# Edits to a minibinder against a tick salivary gland peptide

The binder covers a mostly helical surface of a secreted salivary gland peptide from hard ticks (Ixodidae), where aliphatic and aromatic side chains lie among charged ones. Computation, not experiment, supplies every structure and every statement about binding that follows.

Target sequence: MVDNSSDVFSLLKKICTLQEERAYTYRLFEEGHKIYLSTGPNYDFPTFRELVCEVTQEFKRISAGMVDIERRLRSDCNAAHLADYVRALLDEEKVKLELTARLQLAKQDLLDNPDEHKNQADVVTMKKR

Starting binder, 73 residues in four helices: MSSSSSSSIRSVFRRLKRRARSSGSEASSLDAVLARMYSKMPRDERPHAFKLLLAYLLYGVFGDEEEVARFLR

Predicted starting complex, target first:
């Protein structure tokens, strides 16, 4: 049971599914943010807040699923190298979500300071990269 | 403004909910979480509701107080 290759394969398949769900969640989060910014100057903050709550729950569920897979690979499947790979993904996800939040802050700051023409160019350049 | 509801945030919200059967009960009321974060935030940063919402996101996903503290400073 512990060293069953079909158990490892099914865990790897679940990683792929969770990563697909995460990418979809990011696309919806980014789409919702763009729509929110377009509601200015009377920003629809309450509706965007509802979206953020749901996005939070979705990312939390996905992250918890990845943590569980890491634990099972390390403890149950004796596959420490695969568990280390999952930990690396989790660390990268934390960095990516923080950077996404900082980018959204920067876009909001640009709209709040419309007399800063150079900021618009910087945001576009940052997004392309 | 209100006439653009076909591409509204509510449409994005419904697509997200269709994929996941999430309940708001575990996340608590978003208002309650934001209120707790507001009380811990330095007073001079309280007008930044949008920044607090993003801090809620980061804390809700990772539960890392140091990350949130860095983000808020």
């Amino acid at each position: 049971m512990v060293d069953n290759s079909s158990d490892v394969f099914s865990l790897l398949k679940k990683i792929c599914t969770l990563q697909e769900e995460r990418a979809y969640t990011y696309r919806l989060f980014e789409e919702g943010h763009k729509i929110y910014l377009s509601t200015g100057p009377n920003y629809d903050f309450p509706t965007f807040r509802e979206l953020v709550c749901e996005v939070t729950q979705e990312f939390k569920r996905i992250s918890a699923g990845m943590v569980d897979i890491e634990r099972r690979l390390r403890s149950d499947c004796n596959a420490a190298h695969l568990a280390d790979y999952v930990r690396a993904l989790l660390d990268e996800e934390k960095v990516k979500l923080e950077l996404t939040a900082r980018l959204q802050l920067a876009k909001q700051d640009l709209l709040d300071n419309p007399d800063e023409h150079k900021n618009q160019a910087d945001v576009v350049t940052m997004k392309k990269r | 403004m209100s006439s653009s509801s076909s591409s509204s945030i509510r449409s994005v919200f419904r697509r997200l909910k269709r994929r996941a059967r999430s309940s708001g009960s575990e996340a608590s009321s978003l208002d309650a979480v934001l209120a707790r974060m507001y009380s811990k935030m330095p007073r001079d940063e309280r007008p930044h509701a949008f920044k607090l919402l993003l801090a809620y996101l980061l804390y809700g996903v990772f539960g890392d107080e140091e990350e949130v503290a860095r983000f808020l400073r």

Each variant is made from the best design so far, called the incumbent, and is compared with it. Edited positions always belong to the binder.

Variant 1. K17R with P47R is predicted to bind much more tightly than the starting design. In helix 3, P47 has no steady target contact, whereas R47 lies against target L105 and forms a salt bridge with target D109. In helix 1, position 17 exchanges target E54 for I35. The pose shifts, and binder I9 leaves target I35, Y36 and T47 for L28, E54 and V55. The new charge pair, removal of a helical proline and reseating of helix 1 may all contribute, but neither edit is tested alone. Both are carried forward.

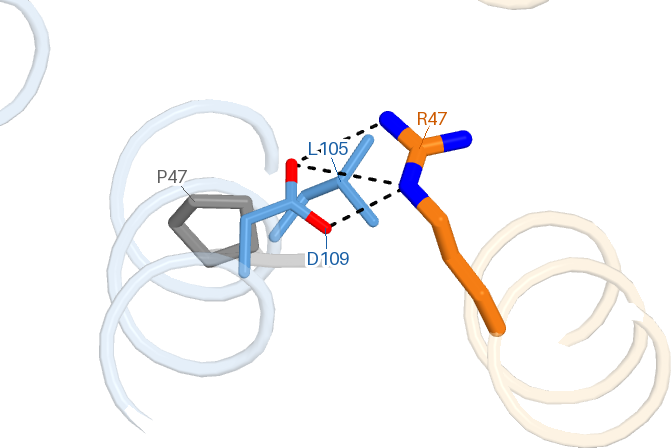
P47R near target L105 and D109, with the old binder laid onto the new pose; in close-ups the old side chain is gray, the new one orange and target residues blue. Only one of the repeated predictions is pictured each time, with dashes for its possible hydrogen bonds; the text follows the consensus of the predictions, so the two can differ.

Variant 2. With K51P, predicted binding is much weaker. Proline still touches target L105, as lysine does, but the pose moves: binder I9 loses target E54, V55 and E58 and returns to I35. Proline lacks a backbone amide hydrogen, so it probably distorts helix 3, with effects well beyond the edited site. K51 stays.

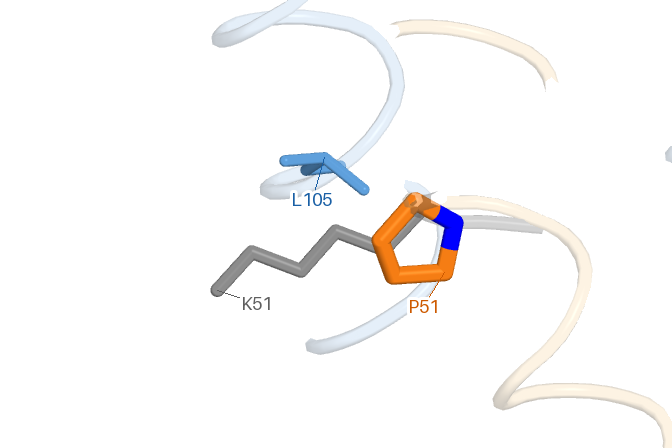
K51P beside target L105.

Variant 3. Y56V and L57E together are predicted to bind far more weakly. Y56 in helix 3 rests on target C53 and T56, and the shorter valine makes no steady contact. Its neighbor L57 sits against target F29, T56 and L97; glutamate keeps F29 and L97 but trades T56 for V52. A carboxylate among these nonpolar side chains is probably costly, although that cost cannot be separated from the loss of the tyrosine. Neither edit is kept.

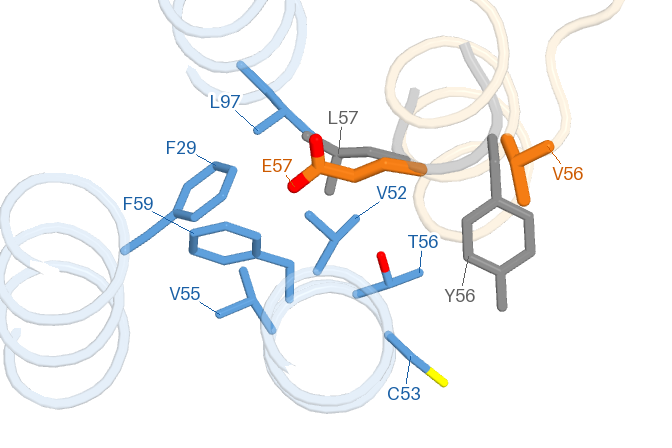
L57E and Y56V with target F29, V52, C53, V55, T56, F59 and L97.

Variant 4. Pairing L54K with F71L gives much weaker predicted binding, and the binder can no longer be placed with confidence. In the incumbent, L54 of helix 3 contacts target A101 and L105, while F71 of helix 4 covers target A101 and R102. Adding a charge and removing an aromatic ring around the same small alanine plausibly spoils a shared nonpolar patch, but there are no reliable new contacts to check. The pair is discarded.

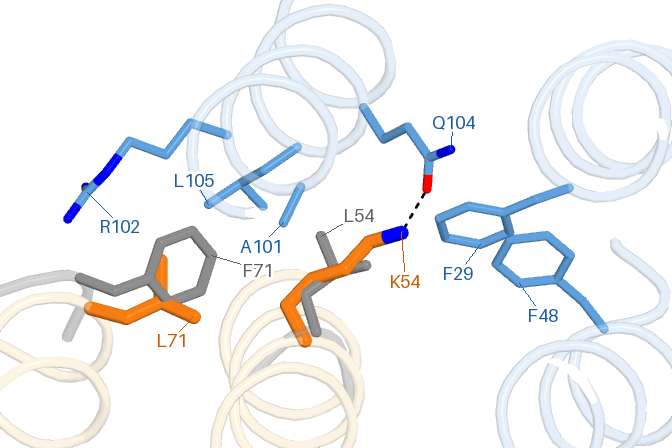
L54K and F71L with target F29, F48, A101, R102, Q104 and L105.

Variant 5. L54I is predicted to bind more weakly. Isoleucine retains target A101 but loses L105, and nearby, binder F50 loses target Y36 and binder L58 loses target A101. The two isomers are similarly hydrophobic, so shape is the likely cause: a side chain that branches next to the backbone may fit this site less well and disturb its neighbors. The incumbent keeps leucine.

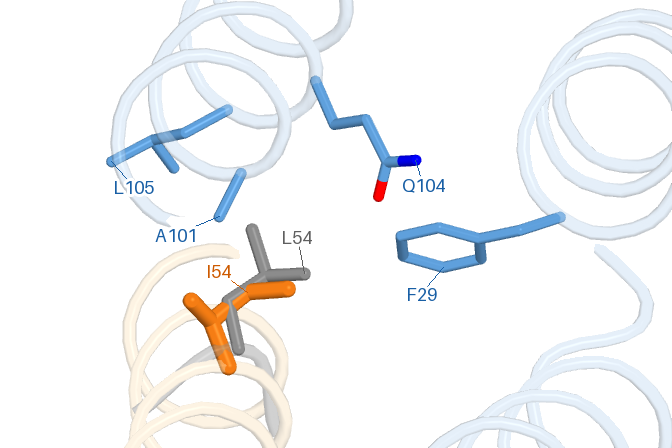
L54I with target F29, A101, Q104 and L105.

Variant 6. L58A brings a large drop in predicted binding. The helix 3 leucine lies across target L97, E98 and A101, which alanine scarcely reaches. Helix 1 also gives up contacts, including those of binder I9 with target E54 and V55. The single edit suggests that the nonpolar bulk of L58 fills space against this target helix and helps steady the whole binder. L58 is retained.

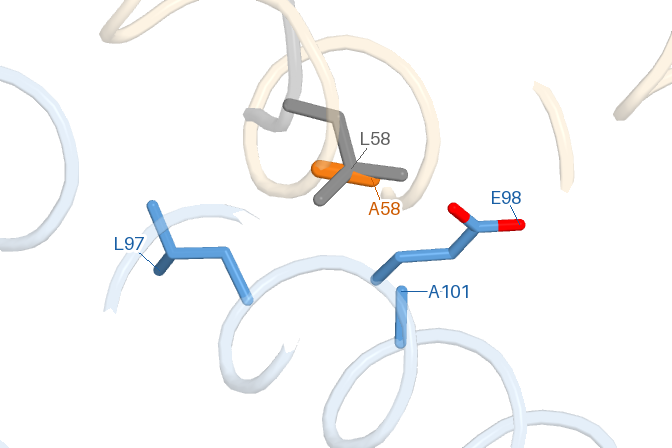
L58A facing target L97, E98 and A101.

Variant 7. The combination of R47H and F50Y is predicted to bind more weakly. Histidine stays on target L105 and D109, but a hydrogen bond replaces the salt bridge to D109. F50 sits among target H33, Y36, F48, Q104, L105 and Q108; tyrosine adds hydrogen bonds to H33 and Q104 and exchanges Y36 for F45. The loss could reflect the missing charge, a hydroxyl crowding an enclosed site, or both. The incumbent stands.

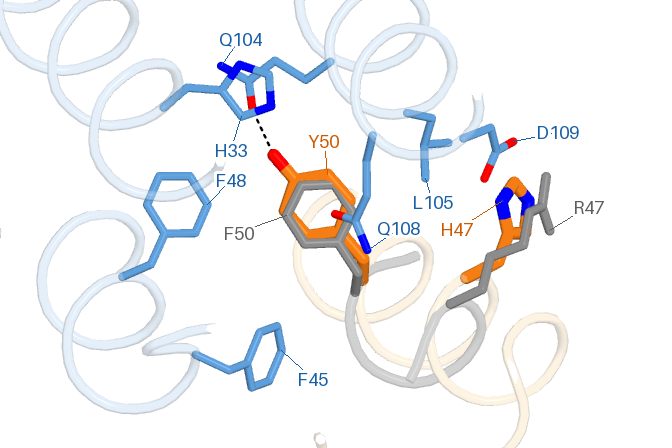
F50Y and R47H with target H33, F45, F48, Q104, L105, Q108 and D109.

Variant 8. V61Y is predicted to bind much more weakly. Valine, late in helix 3, fits against target T56, F59 and L97. Tyrosine leaves T56 and extends to target S63 and K94, while binder D64 loses its salt bridge with K94. The ring appears too large for the site and may displace that charge pair. Valine remains.

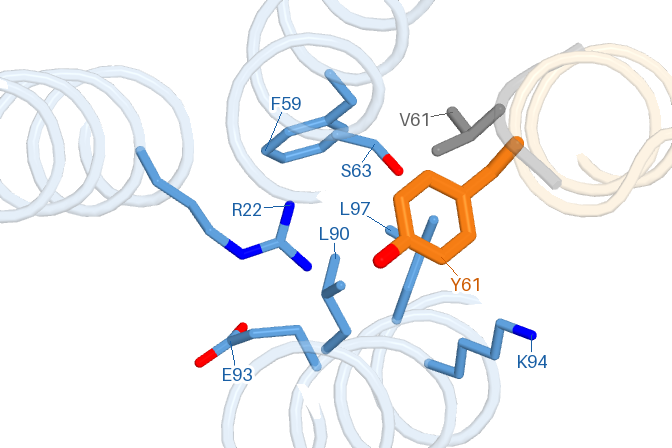
V61Y with target R22, F59, S63, L90, E93, K94 and L97.

Variant 9. Predicted binding weakens when R19Y is combined with S39T. R19 in helix 1 hydrogen-bonds to target T47; tyrosine instead touches target T39 and D44 and bonds to the backbone of N42. Binder S39, in helix 2, bonds to the backbone of target P41 and Y43, and threonine keeps only the P41 bond, though both touch N42. Each edit sacrifices a polar contact, and either could be responsible. Neither is carried forward.

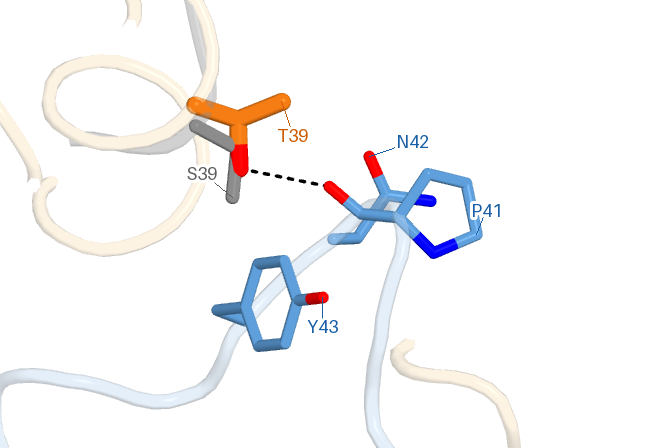
S39T beside target P41, N42 and Y43.

Variant 10. I9V plus V61Q is predicted to bind more weakly. Shortening I9 preserves contact with target L28, E54 and V55 but loses E58. Glutamine at position 61 keeps target F59 and L97, leaves T56 and hydrogen-bonds to S63. That bond may not repay the loss of nonpolar packing at one or both positions. The incumbent is unchanged.

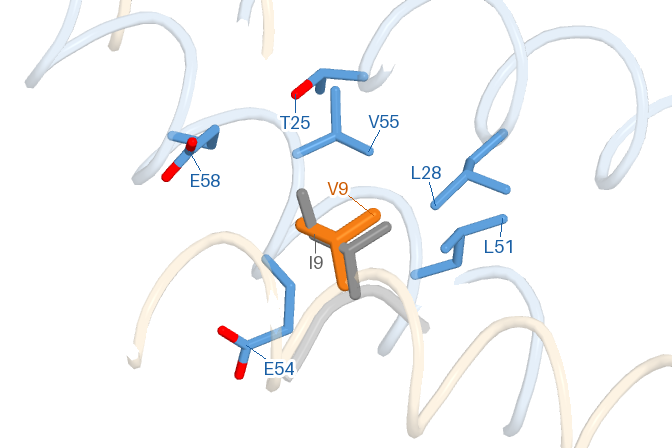
I9V with target T25, L28, L51, E54, V55 and E58.

Variant 11. S5W with K51Y yields far weaker predicted binding and no reliable placement on the target. In the incumbent, S5 of helix 1 hydrogen-bonds to target E58, and K51 rests on target L105. Either aromatic ring might crowd its site, but the contacts cannot show which edit matters. Both are dropped.

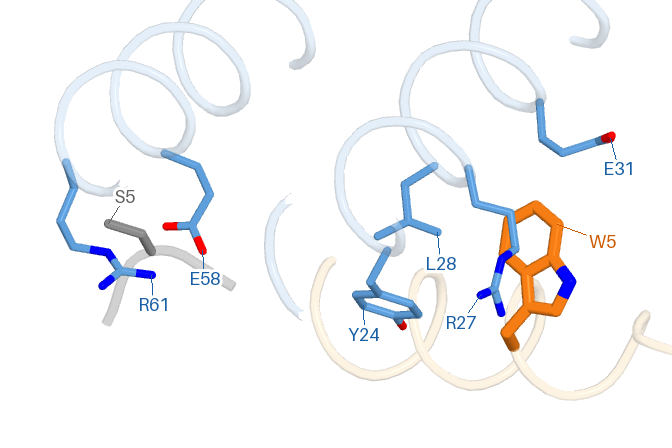
S5W near target Y24, R27, L28, E31, E58 and R61, with the variant laid onto the earlier design's pose.

Variant 12. S39N is predicted to bind more tightly. Asparagine gives up serine's hydrogen bond to the backbone of target P41, keeps the backbone bond to Y43, and lies against Y43 as well as N42. Its longer polar side chain seems to fit this target loop better; the threonine tried earlier lacks the Y43 bond. Binder Y38 also gains a hydrogen bond to target Y36, but that bond appears in several variants with weaker predicted binding and is unlikely to explain the gain alone. The new incumbent carries K17R, S39N and P47R.

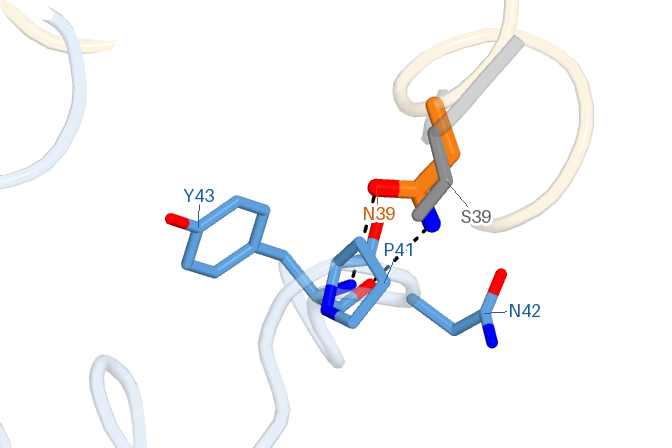
S39N beside target P41, N42 and Y43.

Variant 13. S6V leaves predicted binding about the same. This helix 1 serine only grazes target Y24 and E58, whereas valine settles against Y24. A small nonpolar contact at the rim of the interface apparently adds little, and the edit is not adopted.

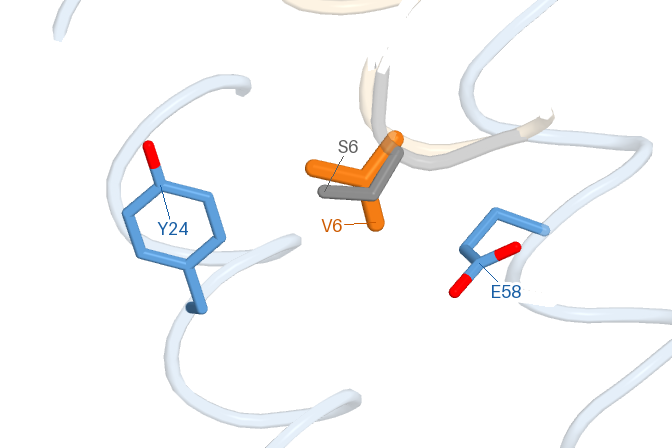
S6V with target Y24 and E58.

Variant 14. S3R makes no appreciable difference to predicted binding. Serine, in the loop before helix 1, makes only glancing contact with target E58 and R61, and arginine finds no steady partner. The segment is probably too mobile to hold a salt bridge, even with a glutamate nearby. S3 stays.

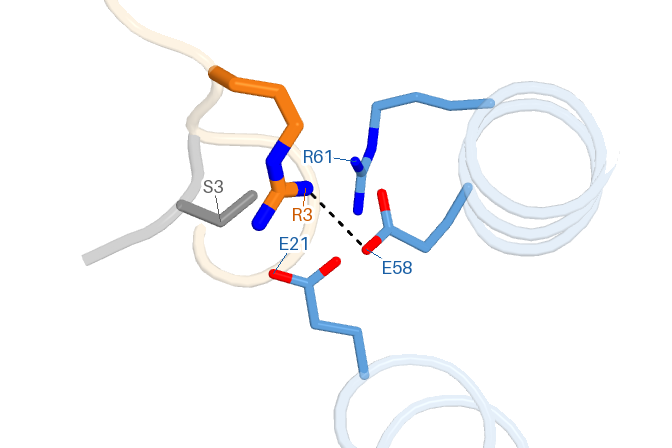
S3R near target E21, E58 and R61, with the old binder laid onto the new pose.

Variant 15. Y38F with E67A is predicted to bind about as tightly as the incumbent. Phenylalanine in helix 2 keeps the ring contacts with target Y43 and F45 but cannot hydrogen-bond to Y36. In helix 4, alanine largely withdraws from target K94 and removes a negative charge close to target E98. Binder R46 also loses its salt bridge with target D112. Relief of repulsion may offset these losses, or each effect may be small. Neither edit is kept.

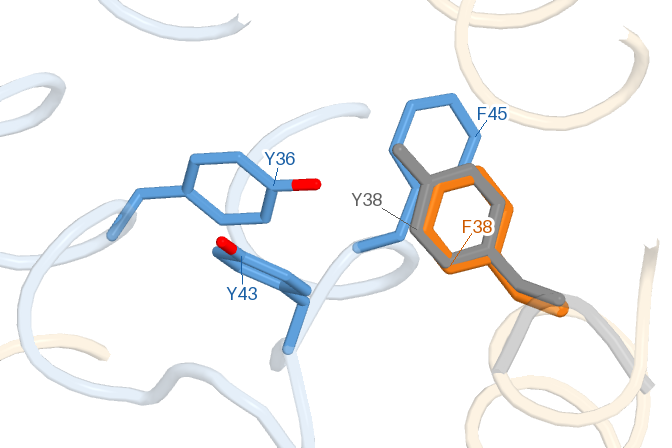
Y38F with target Y36, Y43 and F45.

Variant 16. With L54Y and V61A, predicted binding is essentially unchanged. L54 contacts only target A101 in the current incumbent, while tyrosine also reaches F29, Q104 and L105 and hydrogen-bonds to Q104. Binder F50 loses those last two target residues. Alanine at position 61 gives up target T56, F59 and L97 and makes a backbone hydrogen bond to S63. Gains and losses may cancel, so neither edit is shown to be neutral alone. The incumbent stands.

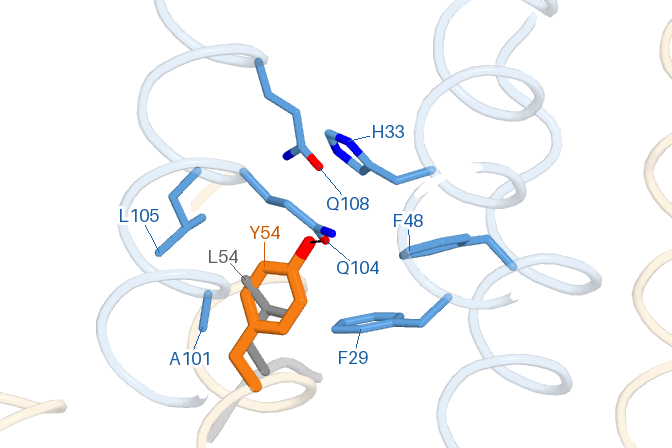
L54Y with target F29, H33, F48, A101, Q104, L105 and Q108.

Variant 17. Y38A and F71K together are predicted to bind much more weakly, and the modelled complex has no dependable pose. The edits remove one ring from target Y36, Y43 and F45 and another from target A101 and R102, where lysine could also be repelled by the arginine. Both variants that replace F71 lose a reliable pose, which suggests that its ring matters, but each carries a second edit. The pair is rejected.

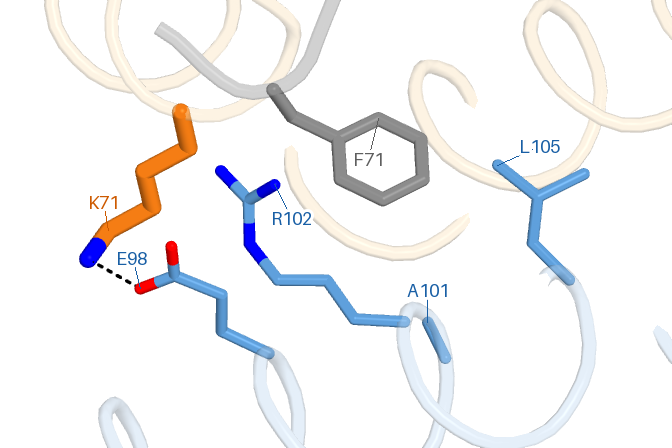
F71K with target E98, A101, R102 and L105.

Variant 18. A35M produces no clear change in predicted binding. Alanine in helix 2 touches target P46, and methionine adds D44, while binder R43 loses a hydrogen bond to target N113. The extra length is accommodated, but a nonpolar chain probably gains little beside an aspartate. A35 is kept.

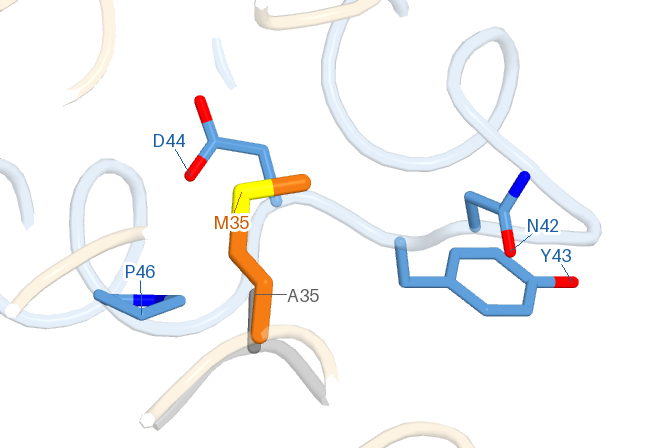
A35M with target N42, Y43, D44 and P46.

The best design overall is variant 12, carrying K17R, S39N and P47R. Its modelled interface is confident, and it is predicted to bind much more tightly than the start.

Final sequence: MSSSSSSSIRSVFRRLRRRARSSGSEASSLDAVLARMYNKMPRDERRHAFKLLLAYLLYGVFGDEEEVARFLR

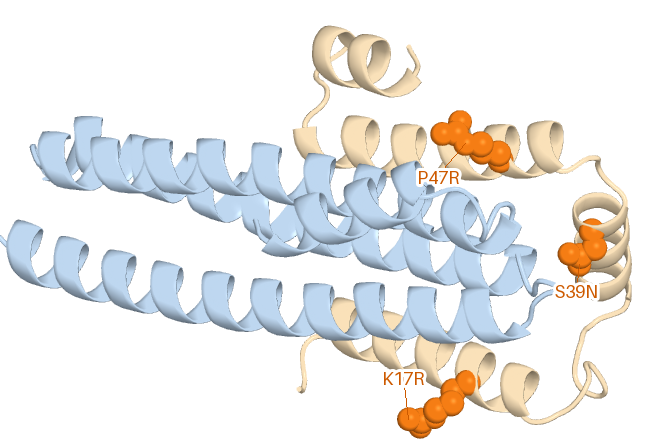
The whole final complex, with the target pale blue, the binder pale orange and side chains that differ from the start as orange spheres.

The predictions favor an unbroken helix 3 with a closely fitted nonpolar face. Binder F50, L53, L54, L57, L58 and V61 cover a target surface that includes F29, F45, F48, L97, A101 and L105. Single edits support leucine over alanine at 58, leucine over isoleucine at 54, and valine over tyrosine at 61. Paired edits give less certain support for an uncharged side chain at 57, aromatic rings at 38, 56 and 71, and isoleucine at 9 against target L28 and V55.

Around this core, the predictions favor polar side chains with a definite partner: asparagine at 39 against the target loop at N42 and Y43, and arginine at 47 opposite target D109, the latter introduced together with R17. The edits tried at 3, 6 and 35 offer no clear gain. The changes to avoid are proline at 51, charge within the nonpolar face, a cavity at 58 and excess bulk at 61. An added hydrogen bond or contact does not by itself improve predicted binding to this target.